Client: The target is a tautomerase cis-CaaD-like domain-containing protein from Agaricomycetes incertae sedis.

Target sequence: MPFYQVFYPASSLSSDTKAKLAEGITQAHSSIAGAPPDAVKVAFVSVAADDLYSSGKPEQAVIRVVGLIKGGRDANTRARLLAGLHAVFEQSAPSTVAAEISLIENRVEDTVRYAGAETQGKVKEWAAVAPPKRDL

Starting minibinder: GIYISGDLVTIDFETYEGEEYYATALEILENDEDYLSAIILMDNGDLAWLEYYKSEDTAYIYDKDKKEIAKQ

This is the structural model for those sequences.
């Protein structure tokens, strides 16, 4: 479930930098909050020069990170995660930008998954087989 | 925990190896007074099997090879 959205000024991040940030975010989240790396998603969203504002004026030097994470984590875990994410940006972001990183907790009952056609085909195959049943 | 609201079944769990997952049921196989069985989609994209024993409030999750990987 963990989903990180990285809104960055257009042209401020190279492909190599994005790869390093995505790997760093994935490892920080996995090691601190316990999700396996293959459950962590990171998306980079380019923001054009006239699409980001601060104090009513165009802003070109700040990355906005929004992390959607599992609800119910304690304050110590959230603080450690923010510190870990901050360190990822210190190590891998260009010195010409700043970053603001925020976490939003999400409850399991507020998330649903849609499966595309390939996965639905697998579900039909599974449904045709005897499901596991606990021995009693 | 497991959450059942109408047709929606969602669960979060920790595997015996300490991995945390969210999952949604894609197909309900059985649902009666005492028992629910489903095919669930985990947030890493893998399918798994869910059994839920309602009176005991206990769920079991099995991987693609039908190996039990979690108890909730």
């Amino acid at each position: 479930m963990p989903f990180y959205q990285v809104f960055y000024p257009a042209s401020s991040l190279s492909s190599d930098t994005k790869a390093k940030l995505a790997e760093g975010i994935t490892q920080a989240h996995s090691s601190i909050a316990g999700a396996p790396p293959d459950a962590v998603k990171v998306a980079f969203v380019s923001v054009a020069a006239d699409d980001l504002y601060s104090s009513g004026k165009p802003e070109q030097a700040v990355i906005r990170v929004v992390g959607l994470i599992k609800g119910g984590r304690d304050a110590n875990t959230r603080a450690r995660l923010l510190a870990g994410l901050h360190a990822v940006f210190e190590q891998s972001a260009p010195s010409t930008v700043a970053a603001e990183i925020s976490l939003i907790e999400n409850r399991v009952e507020d998330t649903v998954r849609y499966a595309g056609a390939e996965t639905q085909g697998k579900v039909k195959e599974w449904a045709a087989v005897a499901p596991p049943k606990r021995d009693l | 925990g497991i959450y059942i609201s109408g047709d929606l079944v969602t669960i979060d769990f920790e595997t015996y190896e300490g991995e945390e997952y969210y999952a949604t049921a894609l197909e309900i196989l059985e649902n009666d007074e005492d028992y629910l069985s489903a095919i669930i989609l985990m947030d890493n994209g893998d399918l798994a099997w869910l059994e839920y024993y309602k009176s005991e409030d206990t769920a079991y999750i099995y991987d693609k090879d039908k190996k039990e990987i979690a108890k909730q």

Consultant: All structures and changes in binding discussed here are computed predictions, unconfirmed by measurement.

Client: What happens with Glu27 to Tyr in the binder?

Consultant: Predicted affinity is essentially unchanged. Glu27, on strand 3, rests against target Val123, and the tyrosine also reaches target Ala127. The extra contact brings no clear benefit, so the starting design remains the parent, the design on which the next variant is built.

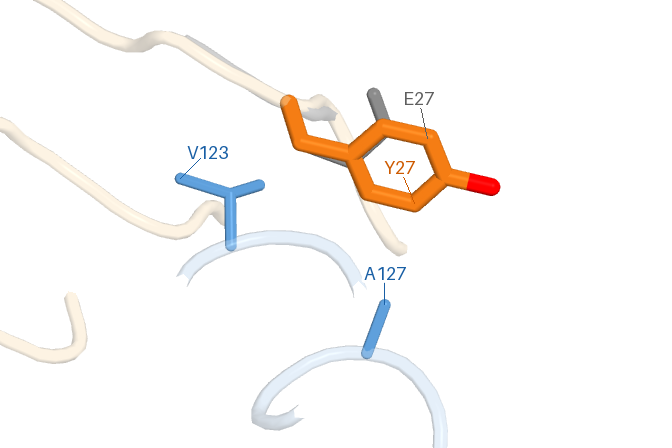
Glu27 to Tyr beside target Val123 and Ala127, with the old side chain gray, the new one orange and target residues blue. Each close-up shows one of several predicted models, with close polar atoms joined by dashes; the text counts only contacts that most of the models share.

Client: And Ala23 to Gly with Met42 to Leu?

Consultant: This variant is level with the parent in silico and is not kept. Position 23 has no lasting target contact either way. On strand 4, Met42 only grazes target Arg113, while Leu42 hydrogen-bonds to it through its own backbone. Binder Tyr22 also shifts from target Lys70 toward Thr111 and Arg113, so gains and losses may cancel.

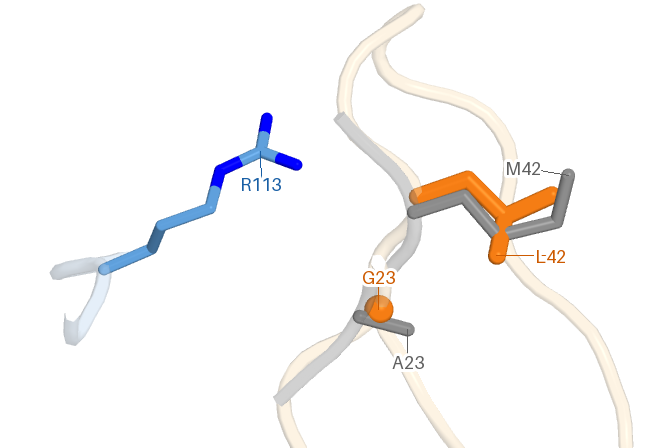
Met42 to Leu and Ala23 to Gly, with target Arg113.

Client: What about Leu26 to Gln with Glu51 to Gln?

Consultant: Predicted affinity rises, and this becomes the parent. Leu26, on strand 3, lay against target Ala115 and Val123. Gln26 keeps the Val123 contact, adds Tyr114, and hydrogen-bonds to the target backbone at Arg113 and Ala115. On strand 5, Gln51 trades the glutamate's contacts with target Lys133 and Arg134 for hydrogen bonds to the backbone of Pro131 and Pro132. An amide can both donate and accept hydrogen bonds, which plausibly suits exposed backbone, but neither mutation can be credited alone.

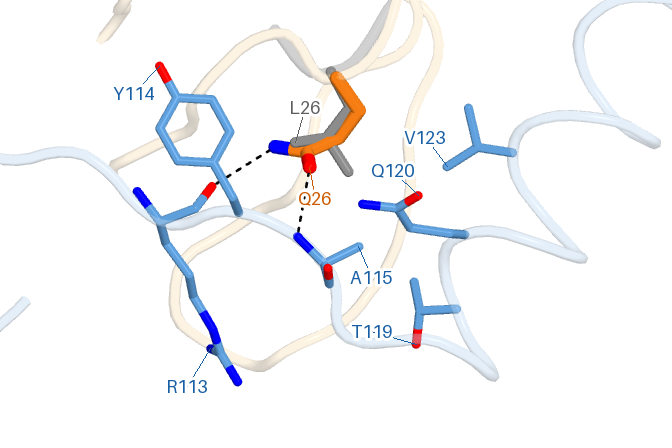
Leu26 to Gln among target Arg113, Tyr114, Ala115 and Val123.

Client: How does Ile39 to Val do?

Consultant: Predicted affinity holds about steady, and the parent stays. Ile39, on strand 4, sits against Val123, Trp126 and Ala127 of a target helix. Valine is one carbon smaller but reaches the same hydrophobic patch.

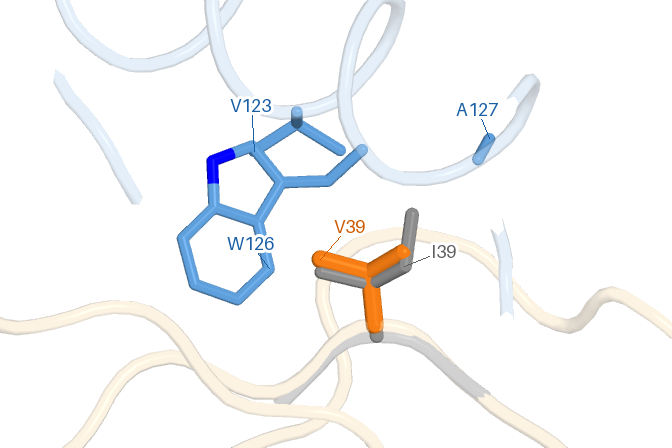
Ile39 to Val against target Val123, Trp126 and Ala127.

Client: And Tyr21 to Ala with Ala25 to Leu?

Consultant: The pair is expected to reduce affinity sharply, and is dropped. Both lie on strand 3, where Tyr21 covers target Pro36 and Ala25 just brushes target Tyr114. The variant has no reliably modelled binding arrangement. Losing the ring against proline or crowding position 25 could be responsible.

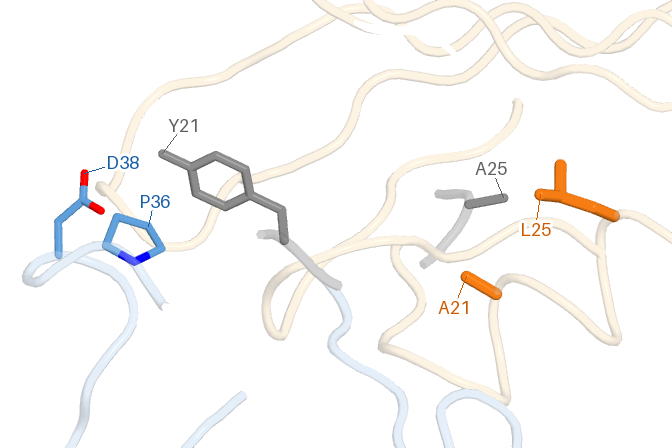
Tyr21 to Ala and Ala25 to Leu, overlaid on the parent's pose, with target Pro36 and Asp38.

Client: What does Ile39 to Leu give?

Consultant: It underperforms the parent in silico, so isoleucine stays. Leucine still meets target Val123 and Trp126 but loses Ala127. Isoleucine and valine both branch at the beta carbon, which tends to suit strands and may fit this patch better.

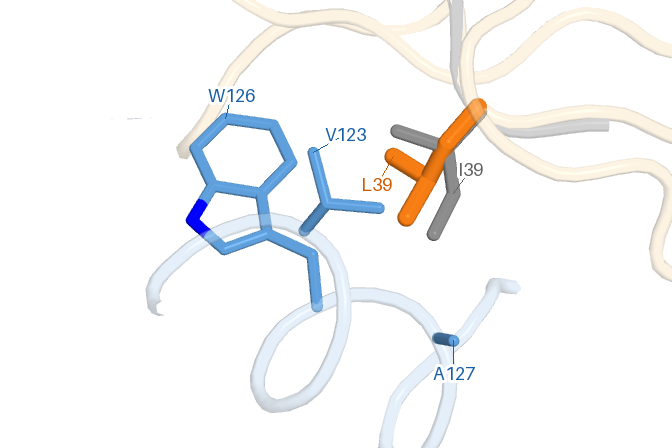
Ile39 to Leu near target Val123, Trp126 and Ala127.

Client: What about Tyr22 to Glu?

Consultant: This mutation is expected to enhance affinity and is carried forward. Tyr22, on strand 3, touched target Met1, Lys70 and Val108, and glutamate retains Met1 and Val108. Elsewhere, binder Leu8 gains contact with target Val112, and binder Thr10 with Glu109. An acid may suit a region flanked by target Lys70 and Arg113, although no new salt bridge appears in this model.

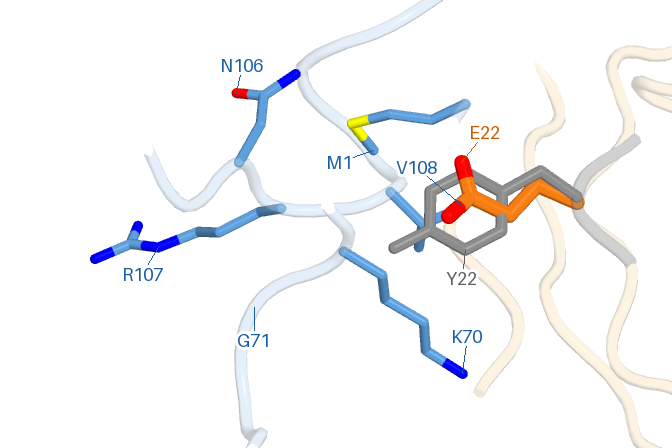
Tyr22 to Glu near target Met1, Lys70 and Val108.

Client: And Glu19 to Tyr?

Consultant: There is no real change in predicted affinity, and the parent stands. Glu19, on strand 3, skims target Pro36. Tyrosine lies against it more fully, and binder Glu20 gains a backbone hydrogen bond with target Gly34, but neither seems to matter much.

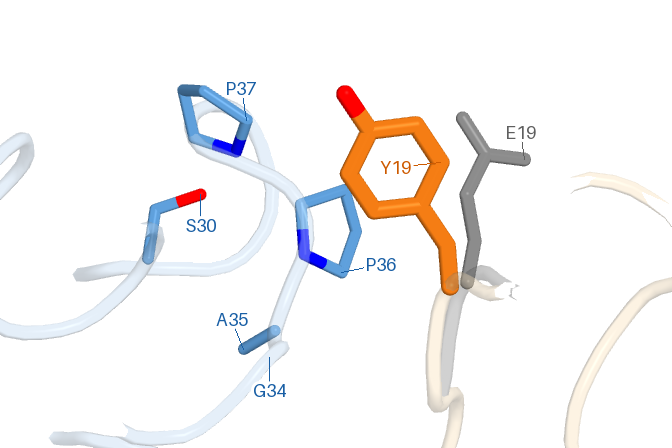
Glu19 to Tyr beside target Gly34 and Pro36.

Client: How does Asp43 to Tyr fare with Tyr60 to Glu?

Consultant: Predicted affinity falls, so neither is kept. Asp43, in a binder loop, hydrogen-bonds to the backbone of target Met1. Tyrosine loses that bond while spreading over target Met1, Thr111 and Arg113. On strand 6, Glu60 keeps the tyrosine's contact with target Arg134 and adds a salt bridge, but binder Tyr62 and Glu68 lose their bonds to that arginine. The new bridge may simply displace existing partners, though either mutation could cause the decline.

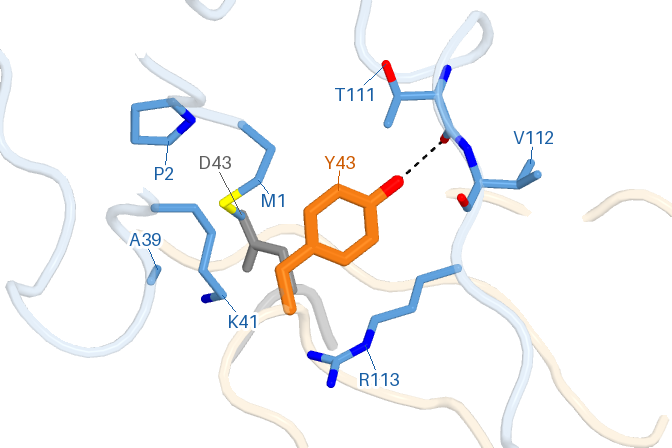
Asp43 to Tyr near target Met1, Thr111 and Arg113.

Client: What happens with Gln26 to Tyr?

Consultant: It is expected to reduce affinity, and glutamine stays. Tyrosine keeps the hydrogen bond to the target's Ala115 backbone and adds one to Gln120. However, it loses the Arg113 backbone bond and the Tyr114 contact, and so does nearby binder Thr24. The ring appears to disturb how strand 3 lies along this target loop.

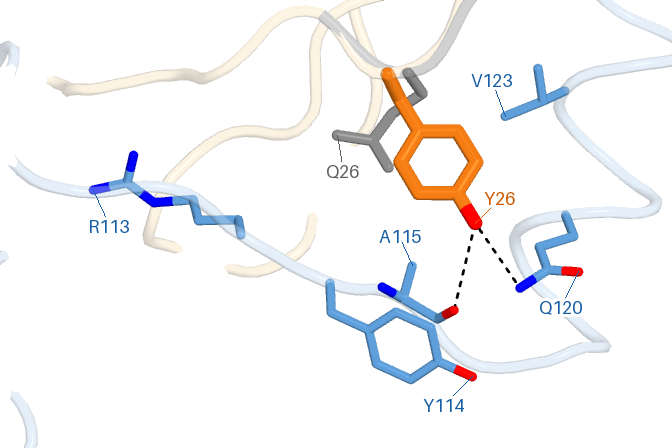
Gln26 to Tyr among target Arg113, Tyr114, Ala115, Gln120 and Val123.

Client: And Gln26 to Phe?

Consultant: Predicted affinity falls here too, leaving the parent in place. Phenylalanine touches target Ala115, Gln120 and Val123 but cannot make glutamine's hydrogen bonds. Binder Thr24 again loses its bond to the target's Arg113 backbone. Both aromatics suggest that extra bulk is a poor substitute for these polar contacts.

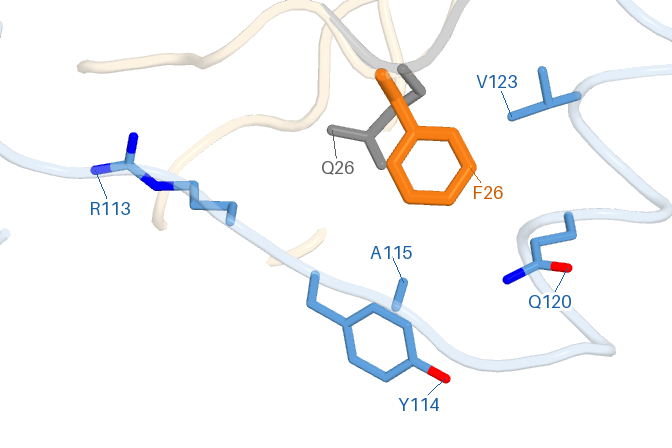
Gln26 to Phe among target Arg113, Ala115, Gln120 and Val123.

Client: What about Glu22 to Tyr with Gln26 to Glu?

Consultant: This variant underperforms badly in silico and is discarded. Tyr22 adds contacts with target Thr111 and Arg113 and bonds to the backbone of Val108 and Thr111, yet it reverses an earlier predicted gain. Glu26 hydrogen-bonds to target Gln120 in place of the Arg113 and Ala115 backbone, and binder Thr24 loses its hold on Arg113 and Tyr114. Glutamate lacks glutamine's hydrogen-bond donor, which may compound the cost of restoring tyrosine.

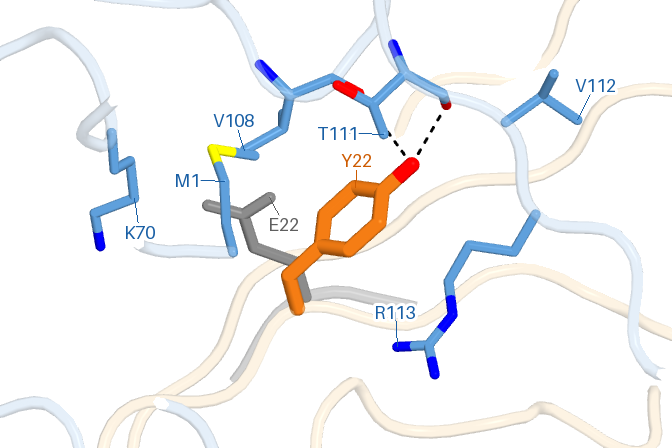
Glu22 to Tyr near target Met1, Val108, Thr111 and Arg113.

Client: How about Ile39 to Lys with Leu41 to Gln?

Consultant: Predicted affinity falls steeply, and the pair is rejected. On strand 4, Ile39 covers target Val123, Trp126 and Ala127, while Leu41 lies against target Arg113, Tyr114 and Ala115. The variant cannot be placed on the target with confidence. Charged and polar groups would probably be costly to bury here, though their separate effects are unknown.

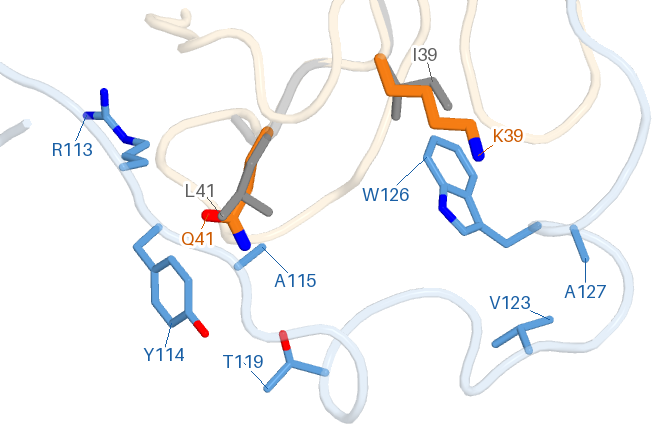
Leu41 to Gln and Ile39 to Lys, with target Arg113, Tyr114, Ala115, Val123, Trp126 and Ala127.

Client: And Asp12 to Glu with Glu19 to Asn?

Consultant: The two are about even in silico, this variant and its parent, so the parent stays. On strand 2, Glu12 preserves the aspartate's salt bridge with target Lys70 and its contact with Val108. Asn19 sits more fully against target Pro36 than glutamate did. Either acid seems adequate at position 12.

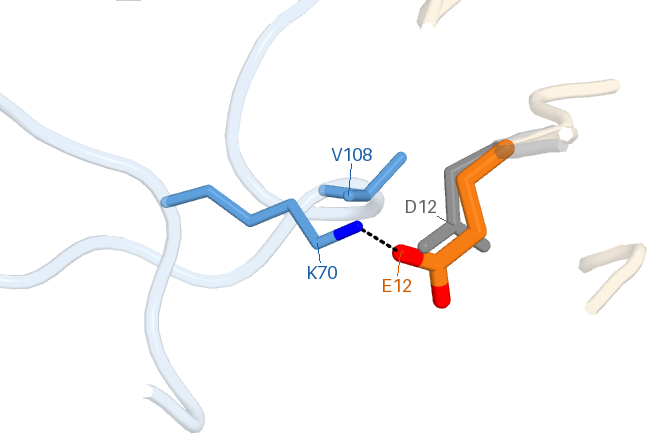
Asp12 to Glu beside target Lys70 and Val108.

Client: What does Leu29 to Phe do with Asp43 to Thr?

Consultant: Together they are expected to reduce affinity, and are set aside. Phe29, on strand 3, reaches only target Ala127, as leucine did. Thr43 keeps the contacts with target Lys41 and Arg113 but loses the Met1 backbone bond, and binder Trp49 loses its bond to the target's Trp126 backbone. Both replacements of Asp43 sacrifice the Met1 bond, which hints at its value, but each comes with another mutation.

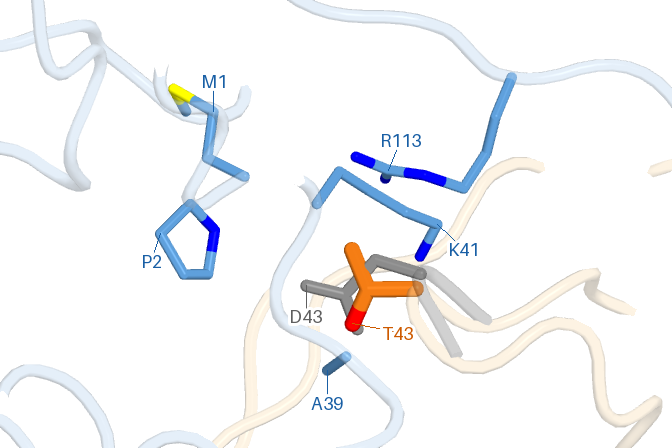
Asp43 to Thr near target Met1, Lys41 and Arg113.

Client: And Ala48 to Ser?

Consultant: Predicted affinity hardly moves, and alanine stays. Either residue at this strand 5 position only grazes target Trp126, so the hydroxyl gains nothing evident. A few contacts lapse elsewhere, including binder Trp49's bond to that tryptophan's backbone, without a clear cost.

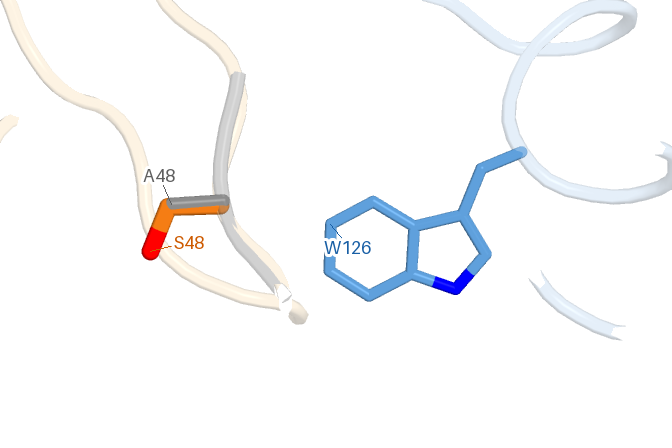
Ala48 to Ser beside target Trp126.

Client: What about Glu22 to Lys with Glu56 to Thr?

Consultant: The variant underperforms in silico and is not adopted. Lys22 leaves target Met1, keeps Val108, touches Thr111 and hydrogen-bonds to the Arg107 and Val108 backbone. Position 56, in a binder loop, has no persistent target contact either way. A positive charge near the target's basic residues is a plausible cause, but binder Glu56 could matter indirectly.

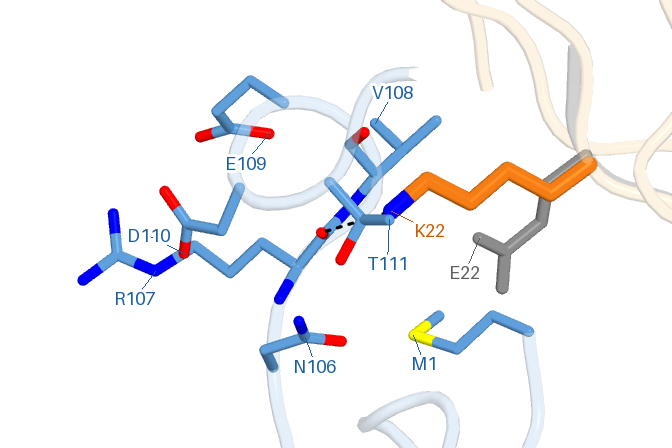
Glu22 to Lys near target Met1, Arg107, Val108 and Thr111.

Client: How does Leu47 to Thr do?

Consultant: Predicted affinity drops sharply, so leucine stays. Leu47, on strand 5, nestles against Thr119, Lys122, Val123 and Trp126 along the target helix. The shorter, more polar threonine reaches only Trp126. With no other mutation present, this points strongly to a hydrophobic anchor.

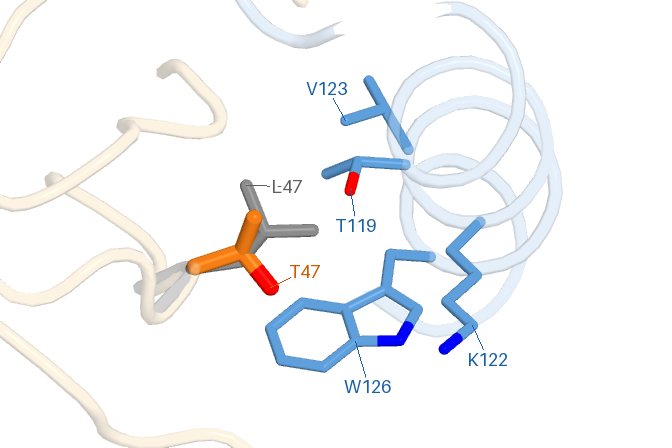
Leu47 to Thr against target Thr119, Lys122, Val123 and Trp126.

Client: And Ile39 to Val on the current parent?

Consultant: It outperforms the parent in silico and is kept. Valine touches target Val123, Trp126 and Ala127 just as isoleucine does, so the contacts do not explain the gain. The same mutation was neutral before the binder carried Glu22, so the benefit may depend on that background or reflect variation between predictions.

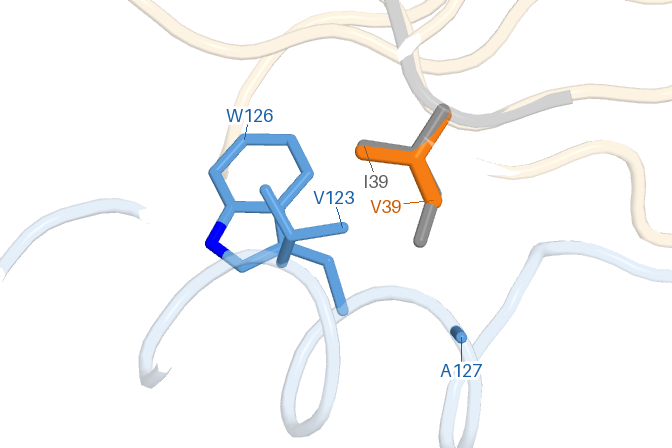
Ile39 to Val against target Val123, Trp126 and Ala127.

Client: Which design is best overall?

Consultant: This last variant, which combines Tyr22 to Glu, Leu26 to Gln, Ile39 to Val and Glu51 to Gln. Its predicted affinity is far above that of the starting design, and its interface is modelled with confidence.

Final sequence: GIYISGDLVTIDFETYEGEEYEATAQEILENDEDYLSAVILMDNGDLAWLQYYKSEDTAYIYDKDKKEIAKQ

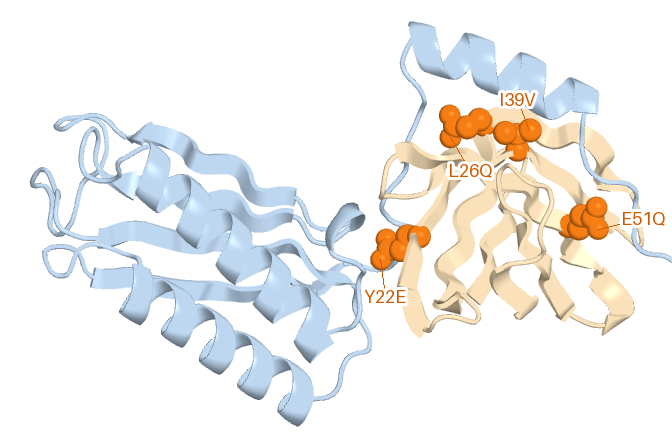
The final complex, with the target pale blue, the binder pale orange and the side chains that differ from the start as orange spheres.

Client: What does this target want from a binder?

Consultant: The predictions favor hydrophobic side chains against the target helix around Val123 and Trp126: leucine at binder position 47, and valine or isoleucine at 39. Beside them, binder Leu41 covers the target loop from Arg113 to Ala115, whose backbone hydrogen-bonds with binder Gln26 and Thr24.

Acids are favored near the target's basic residues. In the final model, binder Asp12 and Glu20 pair with target Lys70, Glu22 with Arg113, and Glu68 with Arg134. Binder Gln51 bonds to the backbone at target Pro131 and Pro132, though its own contribution is never isolated. Binder Tyr21 and Asp43 also look worth retaining, on the evidence of paired mutations.

The predictions argue against aromatics at binder position 26, leucine at 39 and a small polar residue at 47. They also disfavor tyrosine at 22 and, less certainly, lysine there, glutamate at 26, and polar residues at 39 and 41 together. Added surface contact alone, as at 19 and 27, brings no predicted gain.